Side-chain replacements in a minibinder against the Bacillopeptidase F inhibitor I9 domain

The binder covers a mixed surface on the inhibitor I9 domain of Bacillopeptidase F from Bacillus subtilis. This surface runs from helices across a loop and onto a set of strands, with nonpolar side chains lying among charged ones. The binder has 92 residues and meets it mainly through its second and third helices and a loop near its C terminus.

Target sequence: TFLIKFKDLANPEKAAKAAVKKAKSKKLSAAKTEYQKRSAVVSSLKVTADESQQDVLKYLNTQKDKGNADQIHSYYVVNGIAVHASKEVMEKVVQFPEVEKVLPNEKRQL

Starting binder sequence: SRRQADRLLAILEALADGRPPPPFREEAYERDDILASAAKSAQGIYEIWRGSGGRLVADEREQARPLVKFLEAMIEFRARNPSSARFDELRQ

Backbone model:
Amino acid sequence: TFLIKFKDLANPEKAAKAAVKKAKSKKLSAAKTEYQKRSAVVSSLKVTADESQQDVLKYLNTQKDKGNADQIHSYYVVNGIAVHASKEVMEKVVQFPEVEKVLPNEKRQL
Amino acid sequence: SRRQADRLLAILEALADGRPPPPFREEAYERDDILASAAKSAQGIYEIWRGSGGRLVADEREQARPLVKFLEAMIEFRARNPSSARFDELRQ
């Protein structure tokens, strides 16, 4: 199993601060302000994940059809993918420019 | 620093388990490395937690667990390769 970390293009702190400024100008209640912060952060993370991951996901799904990958799980709160795939597949994955790091999720015995 | 890594892990583990995190300070993690990346993601999870009334739903907790695993793996990787560790060495 491998963990794919994509480059951090989203800025959730900036999204939250922008939502607070907008809520303040509309004089929203504290509860509505917190809801708007959550919505802005979630939206920012989902958009970034969708844009970052689409080509890698297409490649991984092609490799799944060939039997070279499975257990593909996409995440947006952390911009990343967990996948069970061959080393050869992952050697191609690291070549995508949007991929920051790929880590094996397996410990080595001494 | 090591203290900052341990503090960030504690925050992330609490969020992943659905527990209230210890106070999160937004103080910058100086290097452009795993601590900075993990801190940015932790800020996002923390804001979702606050906006949900101090509770993450199950889907949001499942989104937090990979970040804990990423940070643990990077700390472990750096401990084994302190001076020259890069992903490129693992690609071999």

Every structure and outcome here reflects how a computational model sees the interface, and none comes from an experiment. Each mutant is built from and compared with the parent sequence, meaning the best design up to that point.

The first mutant carries K40L and G44M, both in helix 2, and comes out behind in the prediction. In the parent, binder K40 only brushes target D8 and P12, and binder G44 lies at the fringe of target P12 and V41. Larger nonpolar side chains could in principle fill that space, but the model cannot place this mutant reliably, so there are no new contacts to read. Neither replacement is kept.

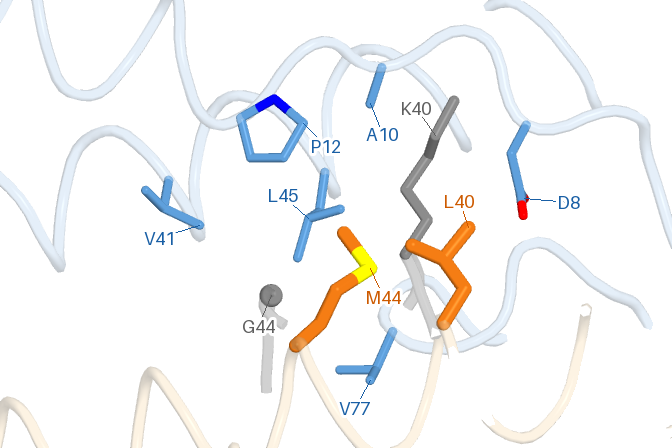
K40L and G44M near target D8, P12, V41 and L45, with old side chains in gray, new ones in orange and target residues in blue. These views use one predicted model apiece and draw its polar contacts as dashes; some don't hold up in repeat predictions, and the text doesn't count them.

Combining K40W and G44M with F87Q is expected to reduce affinity. Binder F87, in the C-terminal loop, rests against target V94 and V102, and glutamine is a polar substitute for a ring lying on two valines. That is a plausible cost, but the mutant's position on the target is uncertain, and the helix 2 replacements could also be responsible. The parent sequence stands.

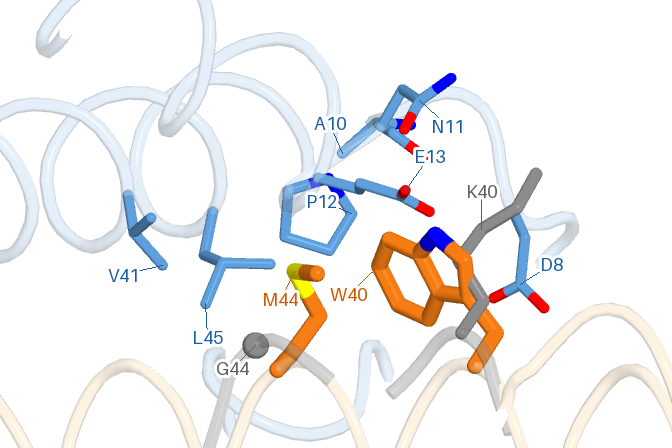
K40W and G44M, laid onto the parent's pose, near target D8, P12, E13 and V41.

G44R on its own leaves the prediction about level. Where glycine offered almost nothing, the arginine forms a salt bridge with target D8 and lies against target P12 and L45. Binder K40 also pairs with target D8, and binder F87 reaches target K101. Binder E26 is no longer near the like charge of target E13, but binder S37 loses its hydrogen bond to target D8 and binder E47 its salt bridge to target K37. The gains and losses may simply cancel. G44R is not carried forward, though it shows that a long side chain can fit here.

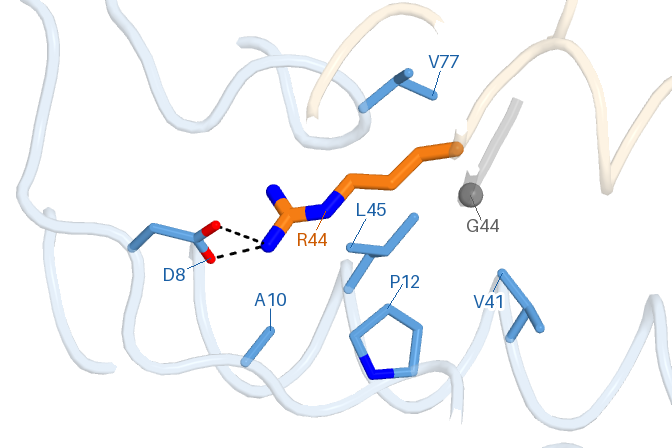
G44R with target D8, P12, V41 and L45.

Q63I, in helix 3, is disfavored by the calculation. Binder Q63 lies along target Y75, Y76 and V77 and hydrogen bonds to the backbone of the last two. Isoleucine offers nonpolar surface, but its side chain cannot make those bonds, which probably explains why no dependable arrangement emerges. Glutamine stays.

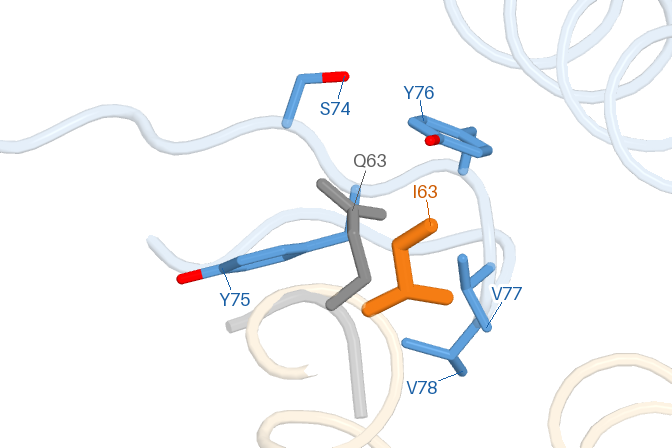
Q63I, laid onto the parent's pose, beside target Y75, Y76 and V77.

D88A, in the C-terminal loop, is expected to enhance affinity. The aspartate has no consistent partner, and the alanine only grazes target P104. The larger changes are next door: binder A85 gains a backbone hydrogen bond to target K101, binder R86 pairs backbone to backbone with target V102, and binder F87 reaches target M90. Removing the carboxylate may let the loop settle along the target's strand. This mutant becomes the parent sequence.

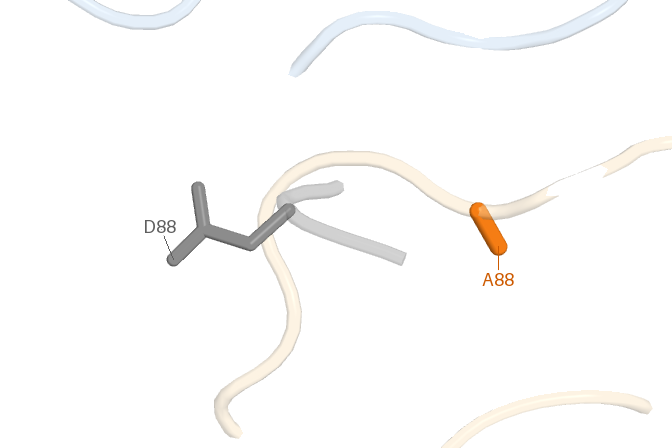
D88A, with the earlier binder laid onto the mutant's pose and no target residue near enough to draw.

With Q63W, the design is expected to be a much weaker binder. Binder Q63 again gives up the amide that bonds to the backbone of target Y76 and V77, and the model finds no convincing placement. Both an aliphatic and an aromatic substitute now fare poorly, suggesting that nonpolar bulk cannot stand in for those hydrogen bonds. The replacement is dropped.

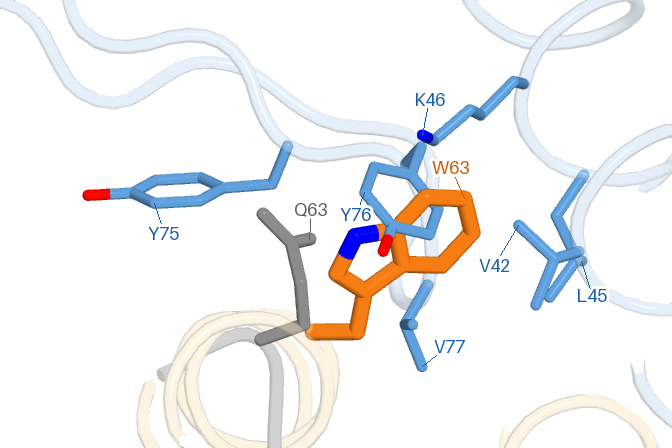
Q63W, laid onto the parent's pose, among target V42, L45, Y75, Y76 and V77.

The helix 3 replacement A73I comes out behind in the prediction. Alanine and isoleucine both touch target L103, but the surroundings change. Binder F70 gains contact with target L103 while losing target I4 and G80, and binder D59 loses a hydrogen bond to target Y76. The branched side chain may nudge the helix out of its seat, so alanine is retained.

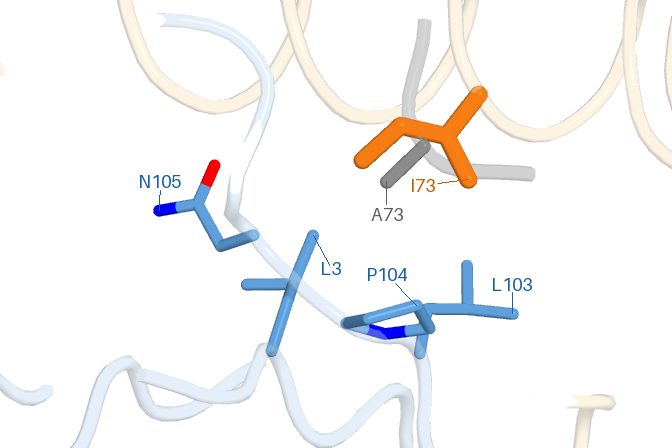
A73I with target L3, L103, P104 and N105.

A mutant with E60W, K69I and F70L, all in helix 3, is strongly disfavored by the calculation. In the parent, binder E60 forms a salt bridge with target R38, binder K69 skims target L3 and R108, and binder F70 spreads across target L3, I4, K5, Y75, V78 and G80. Losing the charge pair or the broad ring could each be costly, but the modelled complex is too uncertain to interpret and the effects cannot be separated. None is kept.

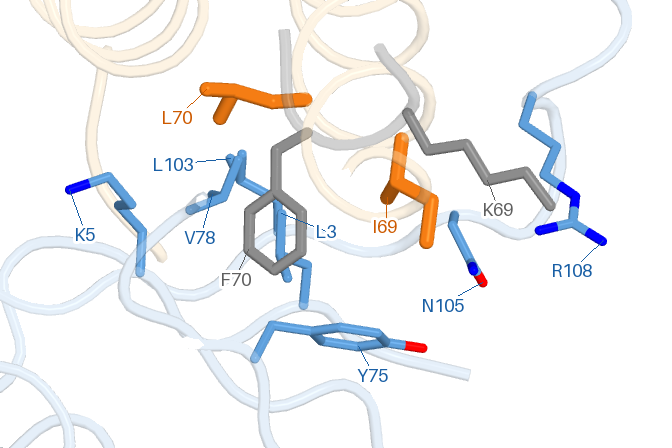
F70L and K69I near target L3, K5, Y75, V78 and R108.

F70L together with E72D and R91P falls far behind in the prediction. Binder E72, in helix 3, has a salt bridge with target R108 that the shorter aspartate might struggle to make, while binder R91 in the tail has no regular contact. Again the mutant has no well-defined position. F70L is common to this mutant and the previous one, which makes it a suspect, although it is not tested alone. The parent is unchanged.

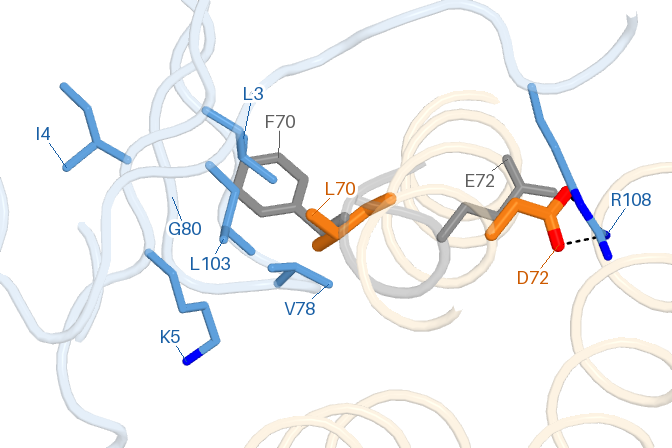
F70L and E72D near target L3, I4, K5, V78 and R108.

I48V, P66L and R86M are together expected to reduce affinity sharply. Binder I48 in helix 2 nestles against target R38, V41 and V42, and binder P66 in helix 3 touches target Y75. In the loop, binder R86 hydrogen bonds to the backbone of target V94, F96, V99 and E100. Valine shortens a well-packed side chain, and methionine lacks arginine's hydrogen bond donors. With three regions altered and no trustworthy structure, the cause stays open, and all three replacements are discarded.

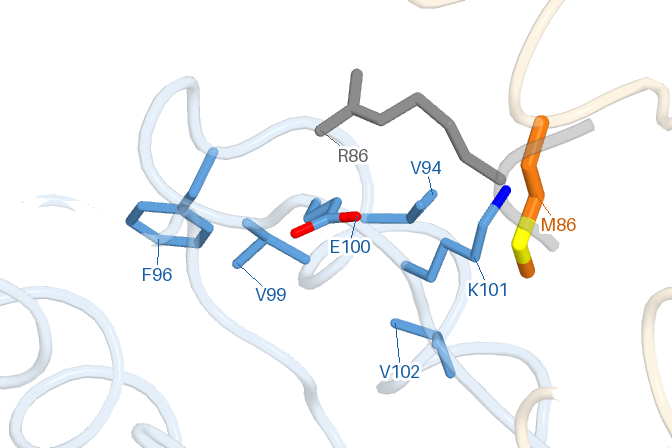
R86M, laid onto the parent's pose, beside target V94, F96, V99, E100 and V102.

The helix 2 set K40F, S41M and Q43H gives what is expected to be a far weaker binder. In the current parent, binder K40 rests on target P12, binder S41 just reaches target V77 and V78, and binder Q43 lightly meets target E13. Light contact need not mean spare room, so crowding is possible, but the model offers no reliable complex in which to check. The parent sequence holds.

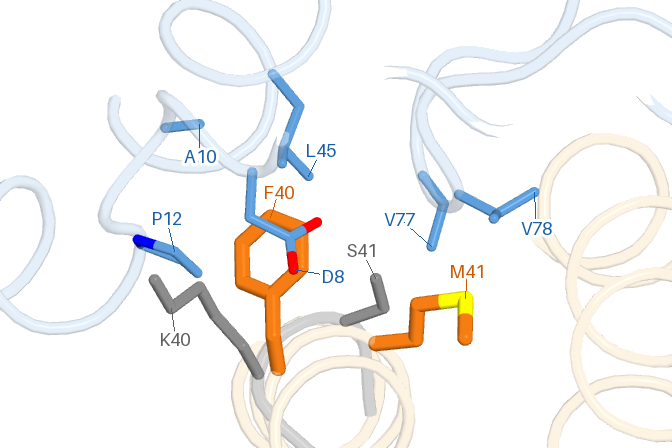
K40F and S41M, laid onto the parent's pose, near target D8, P12, V77 and V78.

R86K is favored by the calculation. The lysine keeps hydrogen bonds to the backbone of target V94 and V99, the packing against V94 and the main-chain pairing with target V102. It gives up arginine's bonds to target F96 and E100, and lies against E100 instead. Elsewhere, binder L67 gains contact with target V77 and binder M74 with target K101. The smaller charged group may allow a closer overall fit, even with fewer hydrogen bonds. R86K joins D88A in the parent sequence.

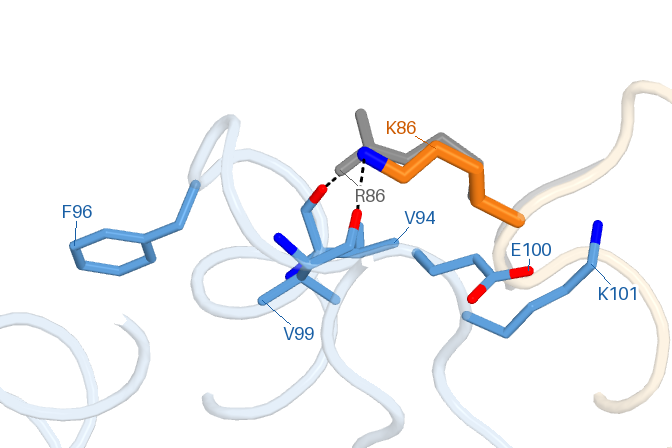
R86K with target V94, F96, V99 and E100.

E47K, K69R and E89H together make little difference to predicted affinity. Binder E47, in helix 2, pairs with target K37 but sits near the like charge of target E34, whereas lysine pairs with target E13, trading one salt bridge for another. Binder position 69 still only skims target L3, and binder H89 in the loop finds a new contact with target K87. These shifts bring no clear net benefit and are not carried forward.

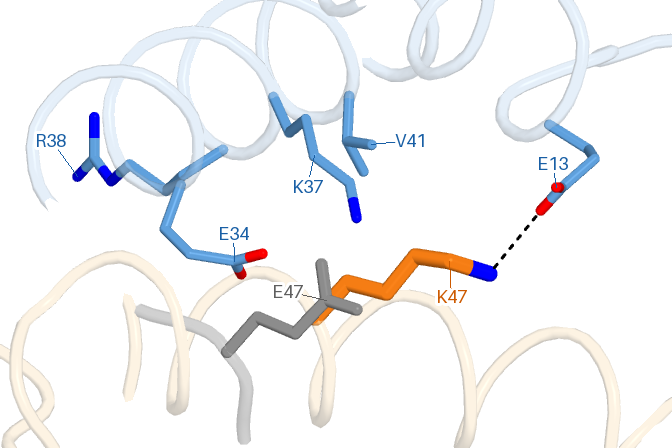
E47K among target E13, E34, K37 and V41.

P66M comes out ahead in the prediction. Both side chains lie against target Y75, and the other changes are losses: binder L67 leaves target V77, and binder F70 leaves target Y75. The contacts therefore do not explain the result. Methionine may mold better to the tyrosine ring, or suit helix 3 better than proline, which lacks a backbone amide hydrogen. The parent sequence takes on P66M.

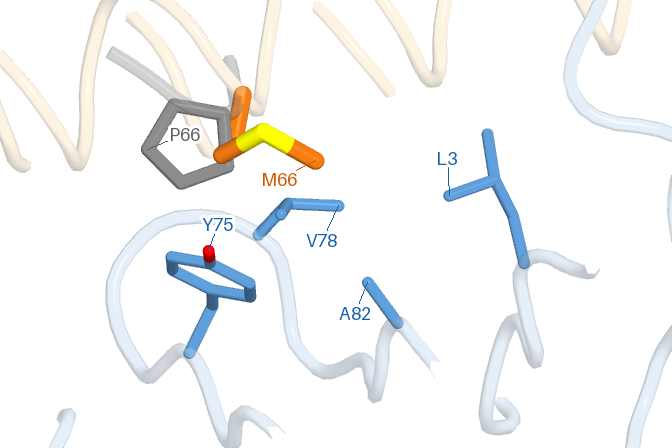
P66M with target L3, Y75, V78 and A82.

The mutant carrying E47L and L90F is expected to be a stronger binder. Binder position 47 surrenders its salt bridge with target K37, keeps contact with target V41 and adds target P12, a nonpolar pair well suited to leucine. In the tail, binder L90 has no lasting contact, whereas phenylalanine lies against target P104, as aromatic rings often do with proline. Either replacement could supply the gain, and both are kept.

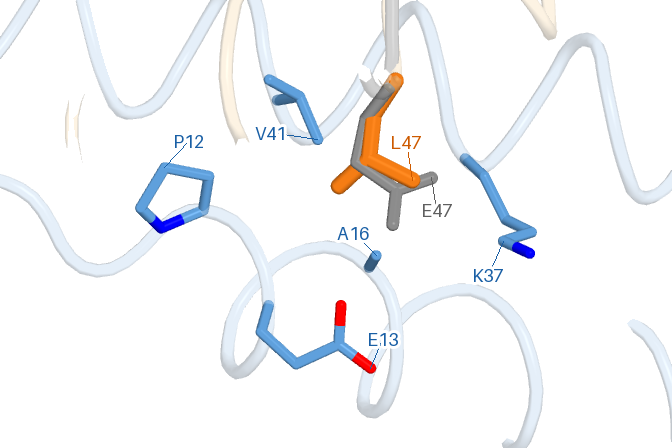
E47L with target P12, A16, K37 and V41.

E30A, G51A and K69V are jointly favored by the calculation. Binder position 30, in a loop, has no stable contact before or after. In helix 2, binder G51 hardly reaches target E34 and R38, while alanine sets its methyl group against R38. In helix 3, valine turns the glancing contact of binder K69 with target L3 into proper packing, and binder E62 gains contact with target Y75. Small nonpolar groups plausibly tighten the fit, though no single replacement can take the credit. All three are kept.

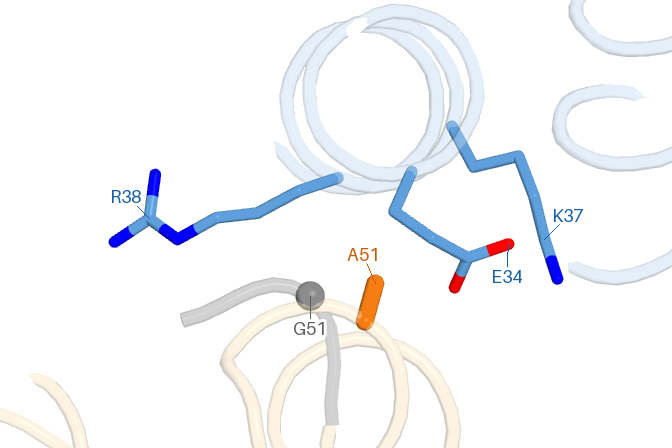
G51A with target E34, K37 and R38.

This last mutant is the best design of the series and comes out far ahead of the start in the prediction, with a confidently modelled interface. It carries E30A, E47L, G51A, P66M, K69V, R86K, D88A and L90F.

Final binder sequence: SRRQADRLLAILEALADGRPPPPFREEAYARDDILASAAKSAQGIYLIWRASGGRLVADEREQARMLVVFLEAMIEFRARNPSSAKFAEFRQ

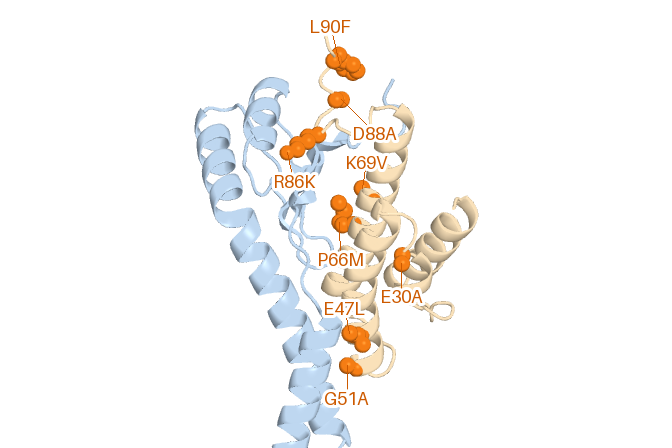
The whole final complex, with the target in pale blue, the binder in pale orange and side chains that differ from the start as orange spheres.

For this target, the predictions favor nonpolar packing combined with hydrogen bonds to exposed backbone. On helix 2, binder L47, I48 and A51 supply aliphatic surface for target P12, R38, V41 and V42, while binder S52 and, from helix 3, E60 give target R38 polar partners. Along helix 3, the calculation prefers glutamine at 63 for the backbone of target Y76 and V77, methionine at 66 against target Y75, and a small residue at 73 beside target L103. Binder V69 and the broad ring of F70 cover the area around target L3. In the binder's C-terminal loop, the favored pattern is lysine at 86, its main chain paired with target V102, phenylalanine at 87 against target F2, M90, V94 and V102, and alanine rather than aspartate at 88.

The clearest things to avoid, by these predictions, are hydrophobic substitutes at binder position 63 and branched bulk at 73. Shrinking binder F70 and putting large nonpolar residues at binder position 40 also accompany losses, but only in combination with other replacements, so those warnings are less certain. Mutants that exchange one salt bridge for another around binder positions 44 and 47 bring no predicted gain.